# Fitting a minibinder to a DUF4878 protein

A lone tryptophan, the only one in the target sequence, sat in a loop at a site built largely from helices and strands. The target was a DUF4878 domain-containing protein from Bacillales, and its prospective partner was an 81-residue minibinder. Every structure and binding effect described here was predicted by computer, and none was measured in a laboratory.

Target sequence: MNKSCVLLLLFLTIFLTGCSEDDNKAWEPYSPLNTSSLMKQYALEDNYAQFQSLVQEGYDEDSINEMYETVRSTATSSAEINSFTLVTFDNGKTLLVHLMPVTSEKGEVLIQDVIEIPIEMASYIKEELNKKYEK

Starting binder: MIIMESDNDVFKIPIKVYQSKKHTVYQAIVQRKDGTEFAIIVSIPKGDETDEEKFEKAIEEIKEVIESNHNVKIKRVIRLN

Predicted structure:
Amino acid sequence: MNKSCVLLLLFLTIFLTGCSEDDNKAWEPYSPLNTSSLMKQYALEDNYAQFQSLVQEGYDEDSINEMYETVRSTATSSAEINSFTLVTFDNGKTLLVHLMPVTSEKGEVLIQDVIEIPIEMASYIKEELNKKYEK
Amino acid sequence: MIIMESDNDVFKIPIKVYQSKKHTVYQAIVQRKDGTEFAIIVSIPKGDETDEEKFEKAIEEIKEVIESNHNVKIKRVIRLN
């Protein structure tokens, strides 16, 4: 358990308790939900430097700026966020795995639904990703 | 983060202090009738409102996001900064 800055949400009283950035996994980009939330916030707040910190190393500035502008032109103050993984098997079938938005009490990322998706939809996504990463 | 299944208010969550000059940010966990959950993140511009007034505004925005899914339940709402 890392010592952290704790913000207490109370109706009438705000309590600062030795705030620190020692750690705090709840707001750091350690989950799809947190990263997506930070992506939205940094774009809404015009914070390119922090937005860039969310992007994997090795991307050139034009690519990062294109991501940034895409989010800035799309994002509004409110967002619905779902976490998914796509699992494609060697028989060509693809599952959309709907994950819980937050971890369990034990820190587990659990599954809440599994849906087989049409191969056309899976192929579209795969092809779009391949276009981006071709050399 | 959290209030689990509260009809009332948010009580206690250990949240890292997050400095933002522009917004107070809230996260809601929402559950559909079939039990699946998703998150809604809303950003309320900073201004002269009290914390309670901002929270009420956040609840209204969360309700607007789920308007088309009127069979959902808000399980918890927390402030992220």

In each round, a script introduced one or more mutations into the best design so far, called the parent. The first parent was the starting binder, which had no reliable placement on the target.

## Round 1: I41Y

I41Y came out behind in the prediction. It exchanged a branched hydrophobic side chain in the binder's fifth strand for a larger aromatic one. Neither version could be placed with confidence, so no contacts explained the difference, and the starting design remained the parent.

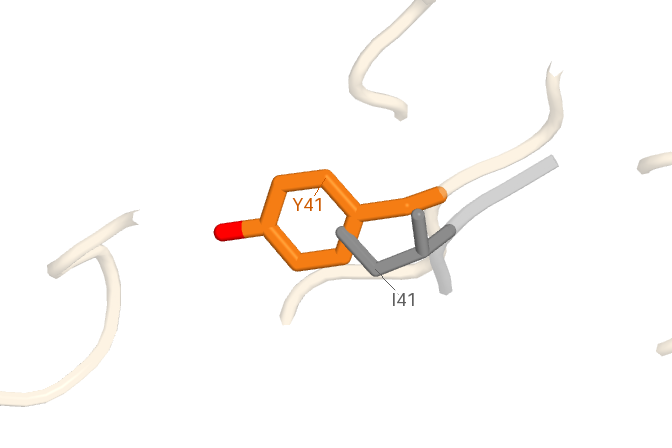
Binder mutation I41Y, with the old side chain in gray and the new in orange; target residues, blue in these close-ups, lay too far away to be drawn. The close-ups each come from a single predicted structure, whose polar contacts are dashed; a bond that most other predictions lack is treated as absent in the text.

## Round 2: I15A, F38R and A39F

Together, I15A, F38R and A39F were predicted to be harmless, finishing about level with the parent. They shortened a side chain in the third strand and put a positive charge beside an aromatic ring in the fifth. The binder's placement stayed uncertain, and none was kept.

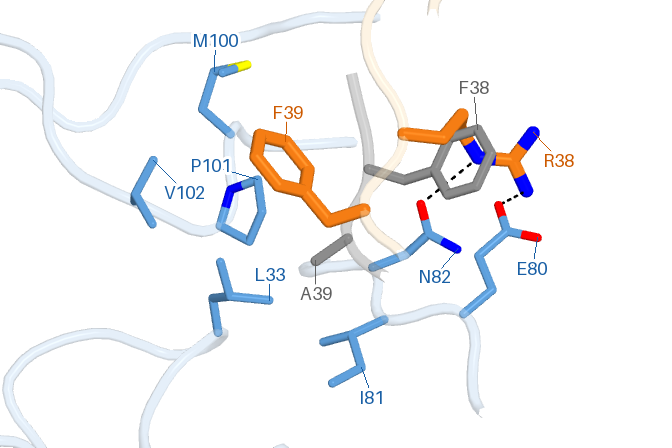
Binder mutations A39F and F38R, with target residues including L33, E80, I81 and P101.

## Round 3: E37L, I41D and T50S

The combination of E37L, I41D and T50S came out far ahead in the prediction and became the parent. The binder now had a well-defined pose, with its fifth strand running alongside target residues S77 to I81, joined backbone to backbone.

Binder D41 formed a salt bridge and a backbone hydrogen bond with target K40, and a hydrogen bond with target S37. It also paired with the backbone of target A79 and rested against I81. Binder L37 lay against target M100 and P101 and made a backbone hydrogen bond with Q112. Binder S50, in a loop, had no lasting contact.

The likely explanation was a better distribution of charge: an acid arrived beside a lysine, while another gave way to leucine at a nonpolar patch. Because the mutations came together, this round could not apportion the credit.

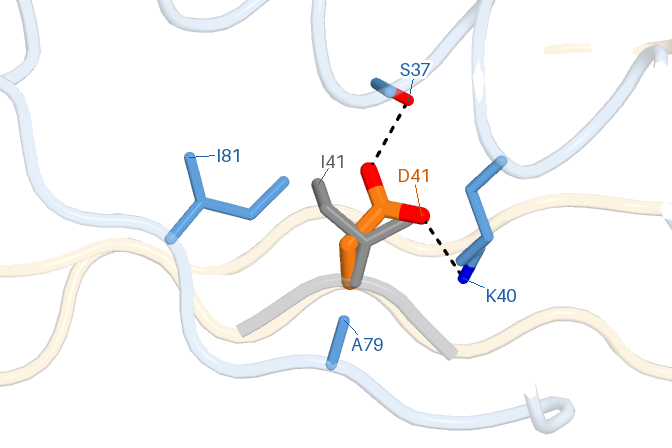
Binder mutation I41D, with target S37, K40, A79 and I81.

## Round 4: Q19I, H23S and V65Q

Q19I, H23S and V65Q were strongly disfavored by the calculation, and the pose became uncertain. In the parent, binder H23 in the fourth strand lay against target Q41 and E45 and hydrogen-bonded to both. Binder Q19 only grazed the target's tryptophan, W27, as binder V65 did target E80. A serine too short to replace the histidine was a plausible cause, though it was not tested alone.

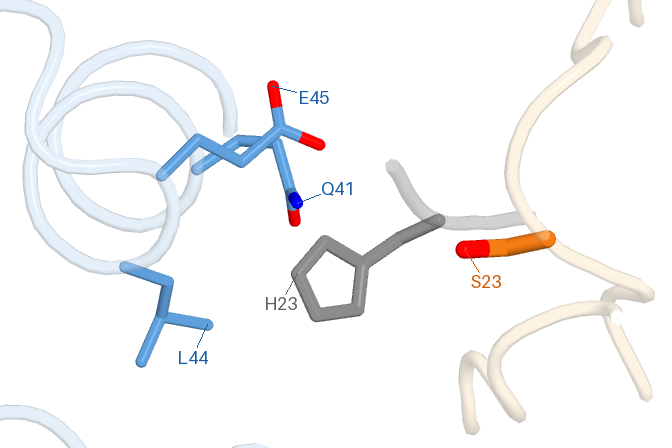
Binder mutation H23S laid onto the parent's pose, with target Q41, L44 and E45.

## Round 5: Y18F

Y18F fell far behind in the prediction. The binder's tyrosine, in the third strand, had rested on target W27, whereas phenylalanine met target L38 and Q41 in a shifted pose. Binder R32 gained a salt bridge with target E80, but binder S20 left W27, and binder K22 and H23 lost backbone hydrogen bonds with target E45. Only a hydroxyl had been removed, and the contacts did not reveal why it mattered so much.

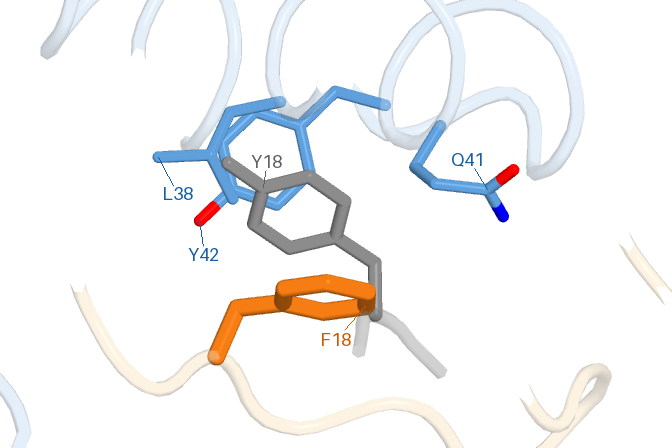
Binder mutation Y18F, with target L38, Q41 and Y42.

## Round 6: D41L

D41L was predicted to be harmful. Leucine preserved the backbone pairing with target A79 and touched target S37 and I81, but it could offer neither the salt bridge to K40 nor the hydrogen bond to S37. Binder H23 also lost hold of target Q41. This single mutation suggested that aspartate's polar chemistry was worth more here than nonpolar bulk.

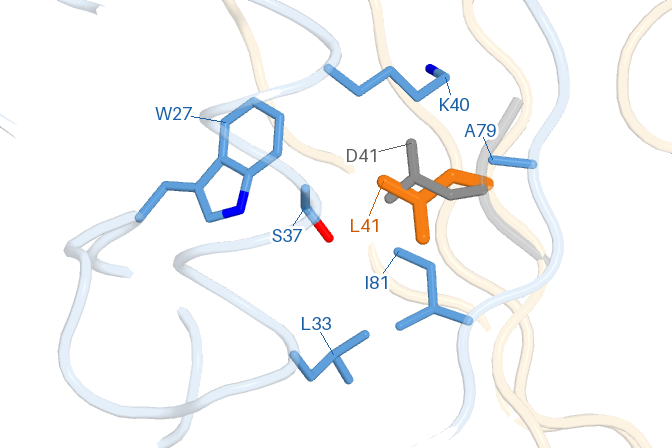
Binder mutation D41L, with target residues including S37, K40, A79 and I81.

## Round 7: L37K, F38R and S43F

The calculation strongly disfavored L37K, F38R and S43F, which left no dependable pose. All three altered the binder's fifth strand. There, L37 had covered target M100 and P101, F38 had leaned on target E80, and S43 had hydrogen-bonded to target K40 and Q41. Charge at a nonpolar patch and bulk at a small polar position were both possible causes.

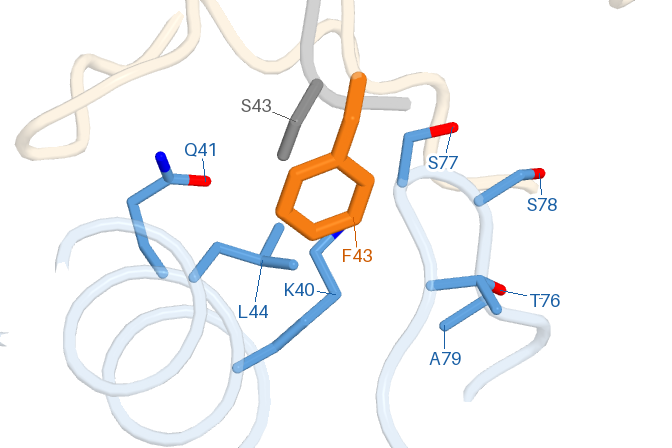
Binder mutation S43F laid onto the parent's pose, with target residues including K40, Q41 and S77.

## Round 8: S20M, L37V and I40H

With S20M, L37V and I40H, the design came out far behind in the prediction and could no longer be placed reliably. Binder S20 had touched target W27 and made hydrogen bonds to target Q41 and E45, which methionine was poorly equipped to replace. Valine shortened the reach toward target M100 and P101, while binder I40 had only brushed target S78 and A79. Any of the three could have contributed.

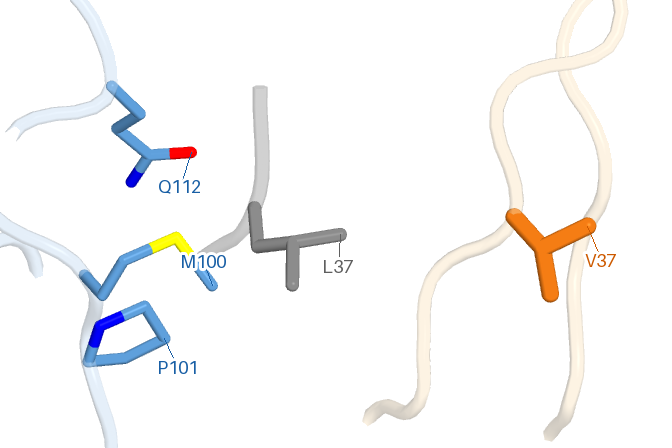
Binder mutation L37V laid onto the parent's pose, with target M100, P101 and Q112.

## Round 9: Y18T

Y18T was predicted to be very harmful. Where tyrosine had met target W27, threonine found no steady partner, and the pose moved. Binder L80 now touched W27 and binder R32 formed a salt bridge with target E80, while binder T36 left target H98. A hydroxyl on a short side chain apparently could not stand in for tyrosine, just as the bare ring could not.

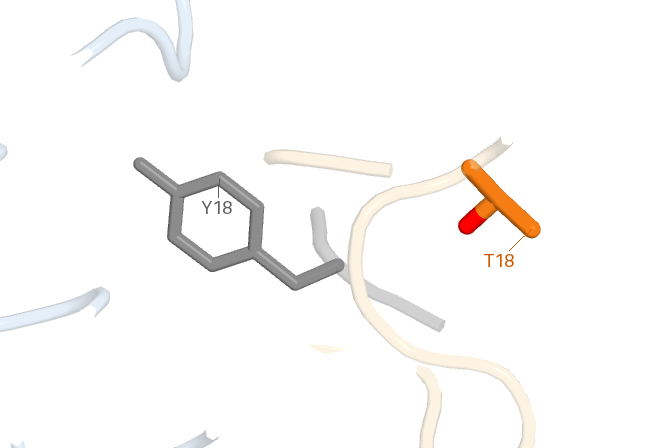
Binder mutation Y18T, with no target residue near enough to be drawn.

## Round 10: Y18R, S20N and I29L

Y18R, S20N and I29L landed far behind the parent in the prediction, without a trustworthy pose. Binder Y18 and S20 had both contacted target W27, and binder I29 had sat against target P101 and V102. The earlier single mutations made the loss of tyrosine a reasonable suspect, although the other two changes could have added to the damage.

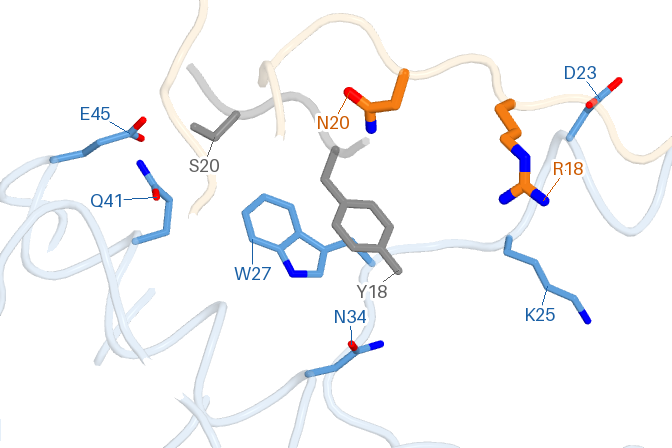
Binder mutations Y18R and S20N laid onto the parent's pose, with target residues including D23, W27, Q41 and E45.

## Round 11: S43Y

S43Y was heavily disfavored by the calculation. The binder's serine had linked two parts of the target, hydrogen-bonding to helical K40 and Q41 while pairing with the backbone of S77. With tyrosine, no convincing pose remained. Its ring probably crowded this junction and carried the hydroxyl too far out to make the same bonds.

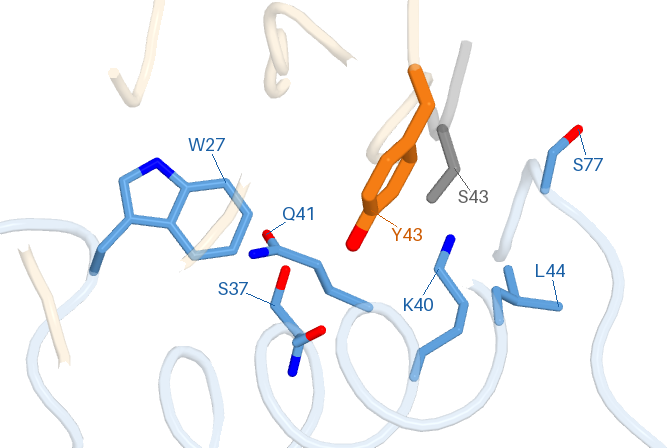
Binder mutation S43Y, with target residues including K40, Q41, L44 and S77.

## Round 12: H23Q

H23Q came out behind in the prediction. Like histidine, glutamine lay against target Q41 and hydrogen-bonded to it. At target E45, however, only the backbone hydrogen bond survived. The histidine ring seemed better shaped to engage both target side chains at once.

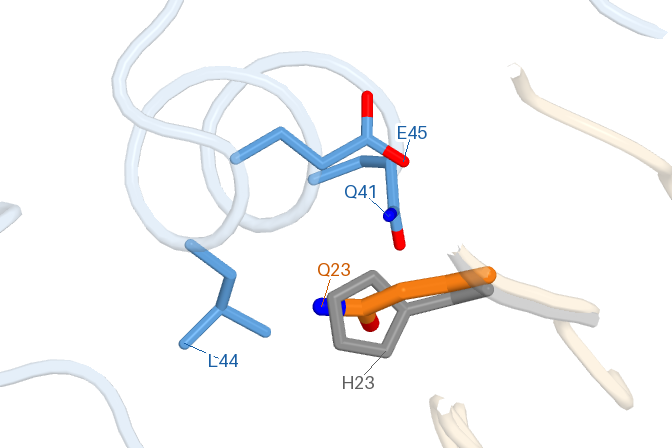
Binder mutation H23Q, with target Q41, L44 and E45.

## Round 13: H23K

The calculation disfavored H23K. Lysine might have looked a natural partner for target E45, yet it merely rested against that residue, with no salt bridge, and histidine's hydrogen bonds disappeared. New hydrogen bonds elsewhere, from binder Q27 to target N34 and from binder N69 and H70 to target E80, came with losses that included the bond from binder R32 to target N82. At binder position 23, geometry appeared to matter more than positive charge.

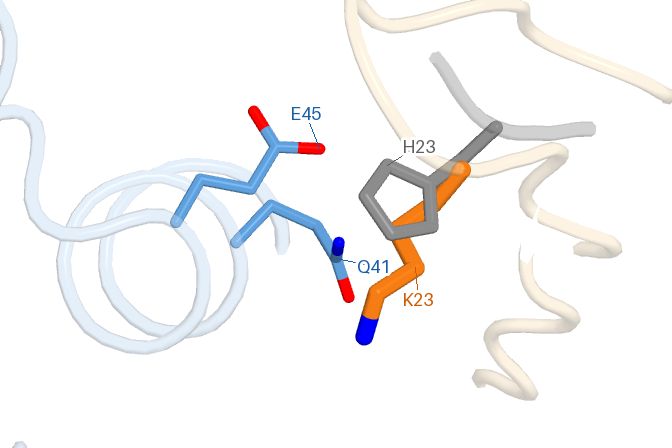
Binder mutation H23K, with target Q41 and E45.

## Round 14: I29G, A39L and D41L

As a set, I29G, A39L and D41L were predicted to be harmful. Glycine gave up the contacts with target P101 and V102. Binder L39 kept alanine's contacts with target L33 and I81 and also reached P101. Binder L41 reached target W27 but lacked the salt bridge with target K40. Since D41L had already been disfavored alone, the effects of its companions remained unclear.

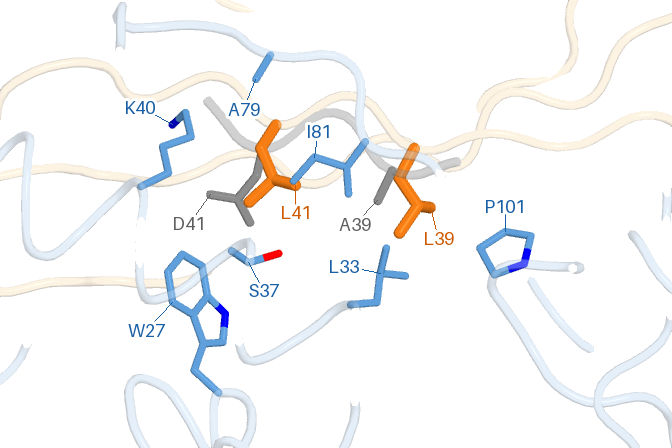
Binder mutations D41L and A39L, with target residues including W27, L33, K40, I81 and P101.

## Round 15: V25T, D41T and E61Y

V25T, D41T and E61Y put the design far behind in the prediction. Binder V25 had nestled against target W27 and Q41, whereas threonine only skimmed Q41. Binder T41 hydrogen-bonded to target K40 but had no charge for a salt bridge. In the binder's helix, Y61 traded a hydrogen bond with target S78 for simple contact. Several weakened interactions may have added up.

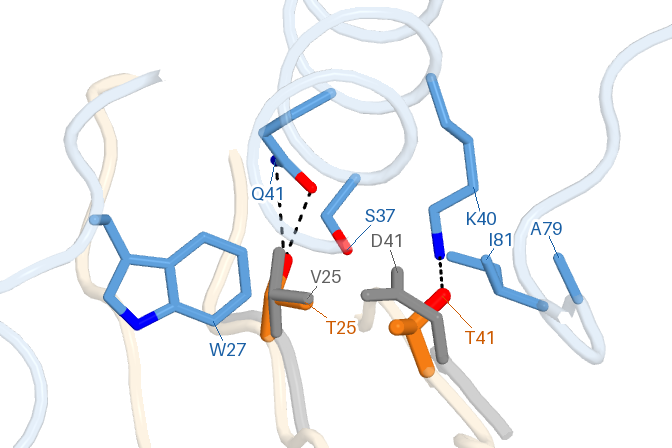
Binder mutations D41T and V25T, with target residues including W27, S37, K40 and Q41.

## Round 16: Q19W

Q19W came out about even in the prediction and was not kept. Glutamine had scarcely reached target W27, while the new tryptophan lay against target N24 and made a backbone hydrogen bond with it. Binder T36 lost its contact with target H98. The position seemed to have room for a large side chain without rewarding it.

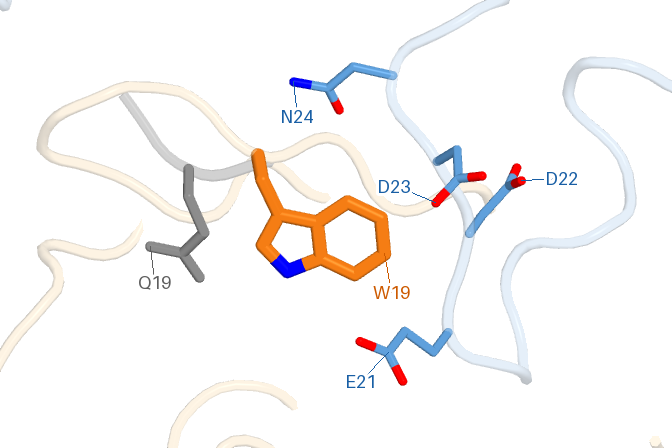
Binder mutation Q19W, with target E21, D22, D23 and N24.

## Round 17: K21P

K21P was strongly favored by the calculation and joined E37L, I41D and T50S in the new parent. Lysine and proline alike only grazed target E45, so direct contact did not explain the gain. Proline restricts the backbone, and it may have steadied the loop between binder S20 and H23, both of which engaged target Q41 and E45.

Elsewhere, binder D41 settled against target K40, and binder E61 and N69 gained hydrogen bonds with target S77 and E80, respectively. Contacts from binder I29, R32 and T36 to target P101, N82 and H98 were lost.

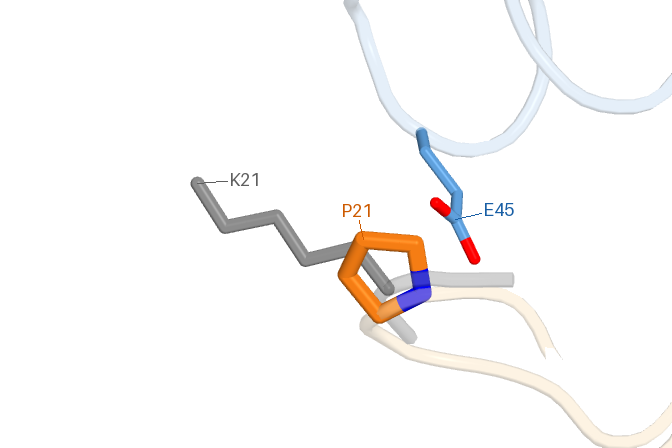
Binder mutation K21P, with target E45.

## Round 18: K16R

K16R finished behind the new parent in the prediction. Neither side chain at this third-strand position held a steady contact with the target. Binder D41, E61 and N69 lost the contacts they had just gained, while binder I29 and R32 recovered theirs. That hinted at an indirect effect on the fit, though its cause was unclear.

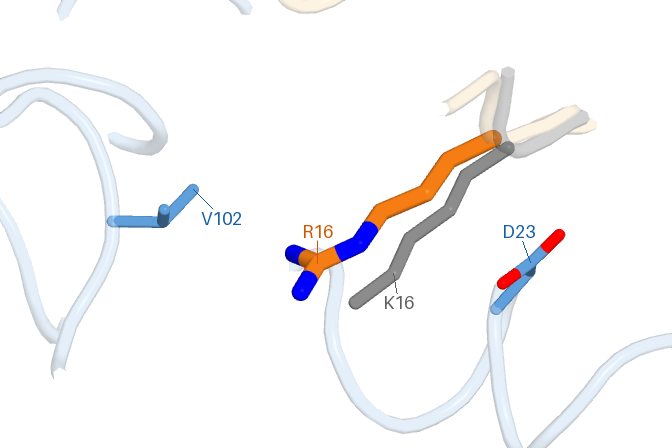
Binder mutation K16R, with target D23 and V102.

## Round 19: Y18L

Y18L was predicted to be very harmful. In this parent, tyrosine lay against target D23, N24 and W27, and leucine held none of them. The pose shifted, bringing binder L80 and N81 onto W27, while binder S20 lost that contact and its hydrogen bond with target Q41. With phenylalanine, threonine and leucine each strongly disfavored, the position appeared to need tyrosine's ring and hydroxyl together.

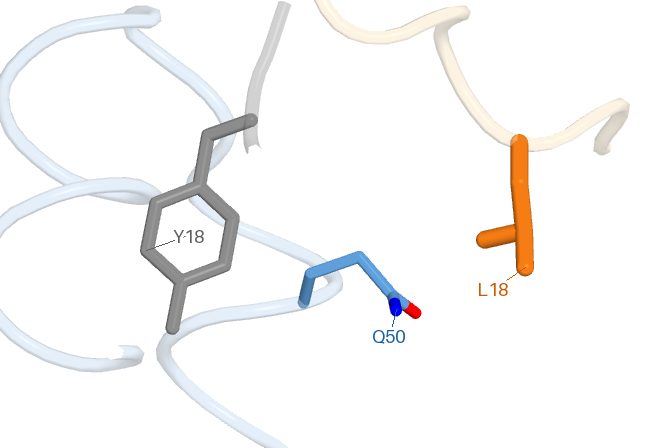
Binder mutation Y18L, with target Q50.

## The final design: K21P, E37L, I41D and T50S

The best design was the one from round 17. It came out far ahead of the start in the prediction, with a confidently modelled interface.

Final binder: MIIMESDNDVFKIPIKVYQSPKHTVYQAIVQRKDGTLFAIDVSIPKGDESDEEKFEKAIEEIKEVIESNHNVKIKRVIRLN

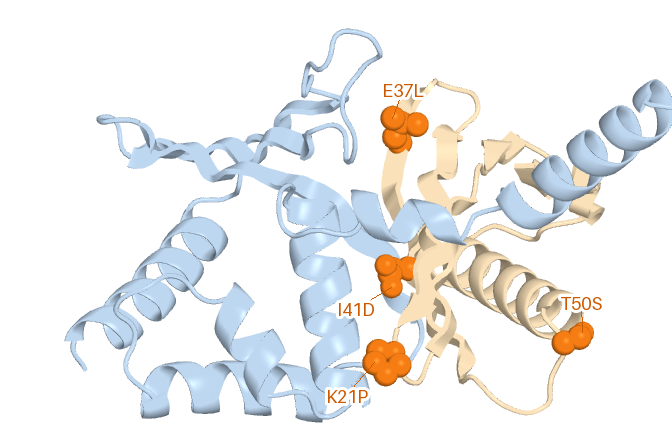
The whole final complex, with the target in pale blue, the binder in pale orange and the side chains that differed from the start as orange spheres.

## What this target wanted from a binder

The predictions favored a binder strand paired with the target's backbone, with binder A39, D41 and S43 opposite target I81, A79 and S77. Along that strand, they preferred aspartate at 41 for target K40 and S37, and a small, polar serine at 43 for target K40 and Q41. Leucine at binder position 37 suited target M100 and P101, although it was never tested alone.

Around target W27, Q41 and E45, the favored binder carried tyrosine at 18 and histidine at 23, with proline at 21 in the loop between them. Single mutations supported all three choices. Binder S20 and V25 completed that patch, on weaker evidence from combined mutations, while the binder's helix added polar contacts from E61, N69 and H70 to target S77 and E80.

The calculations argued against replacing binder Y18 or H23, even with similar residues, against removing the charge at 41, and against an aromatic ring at 43. They also preferred lysine to arginine at 16. Overall, they favored well-placed polar groups and, probably, a restrained loop over added side-chain bulk.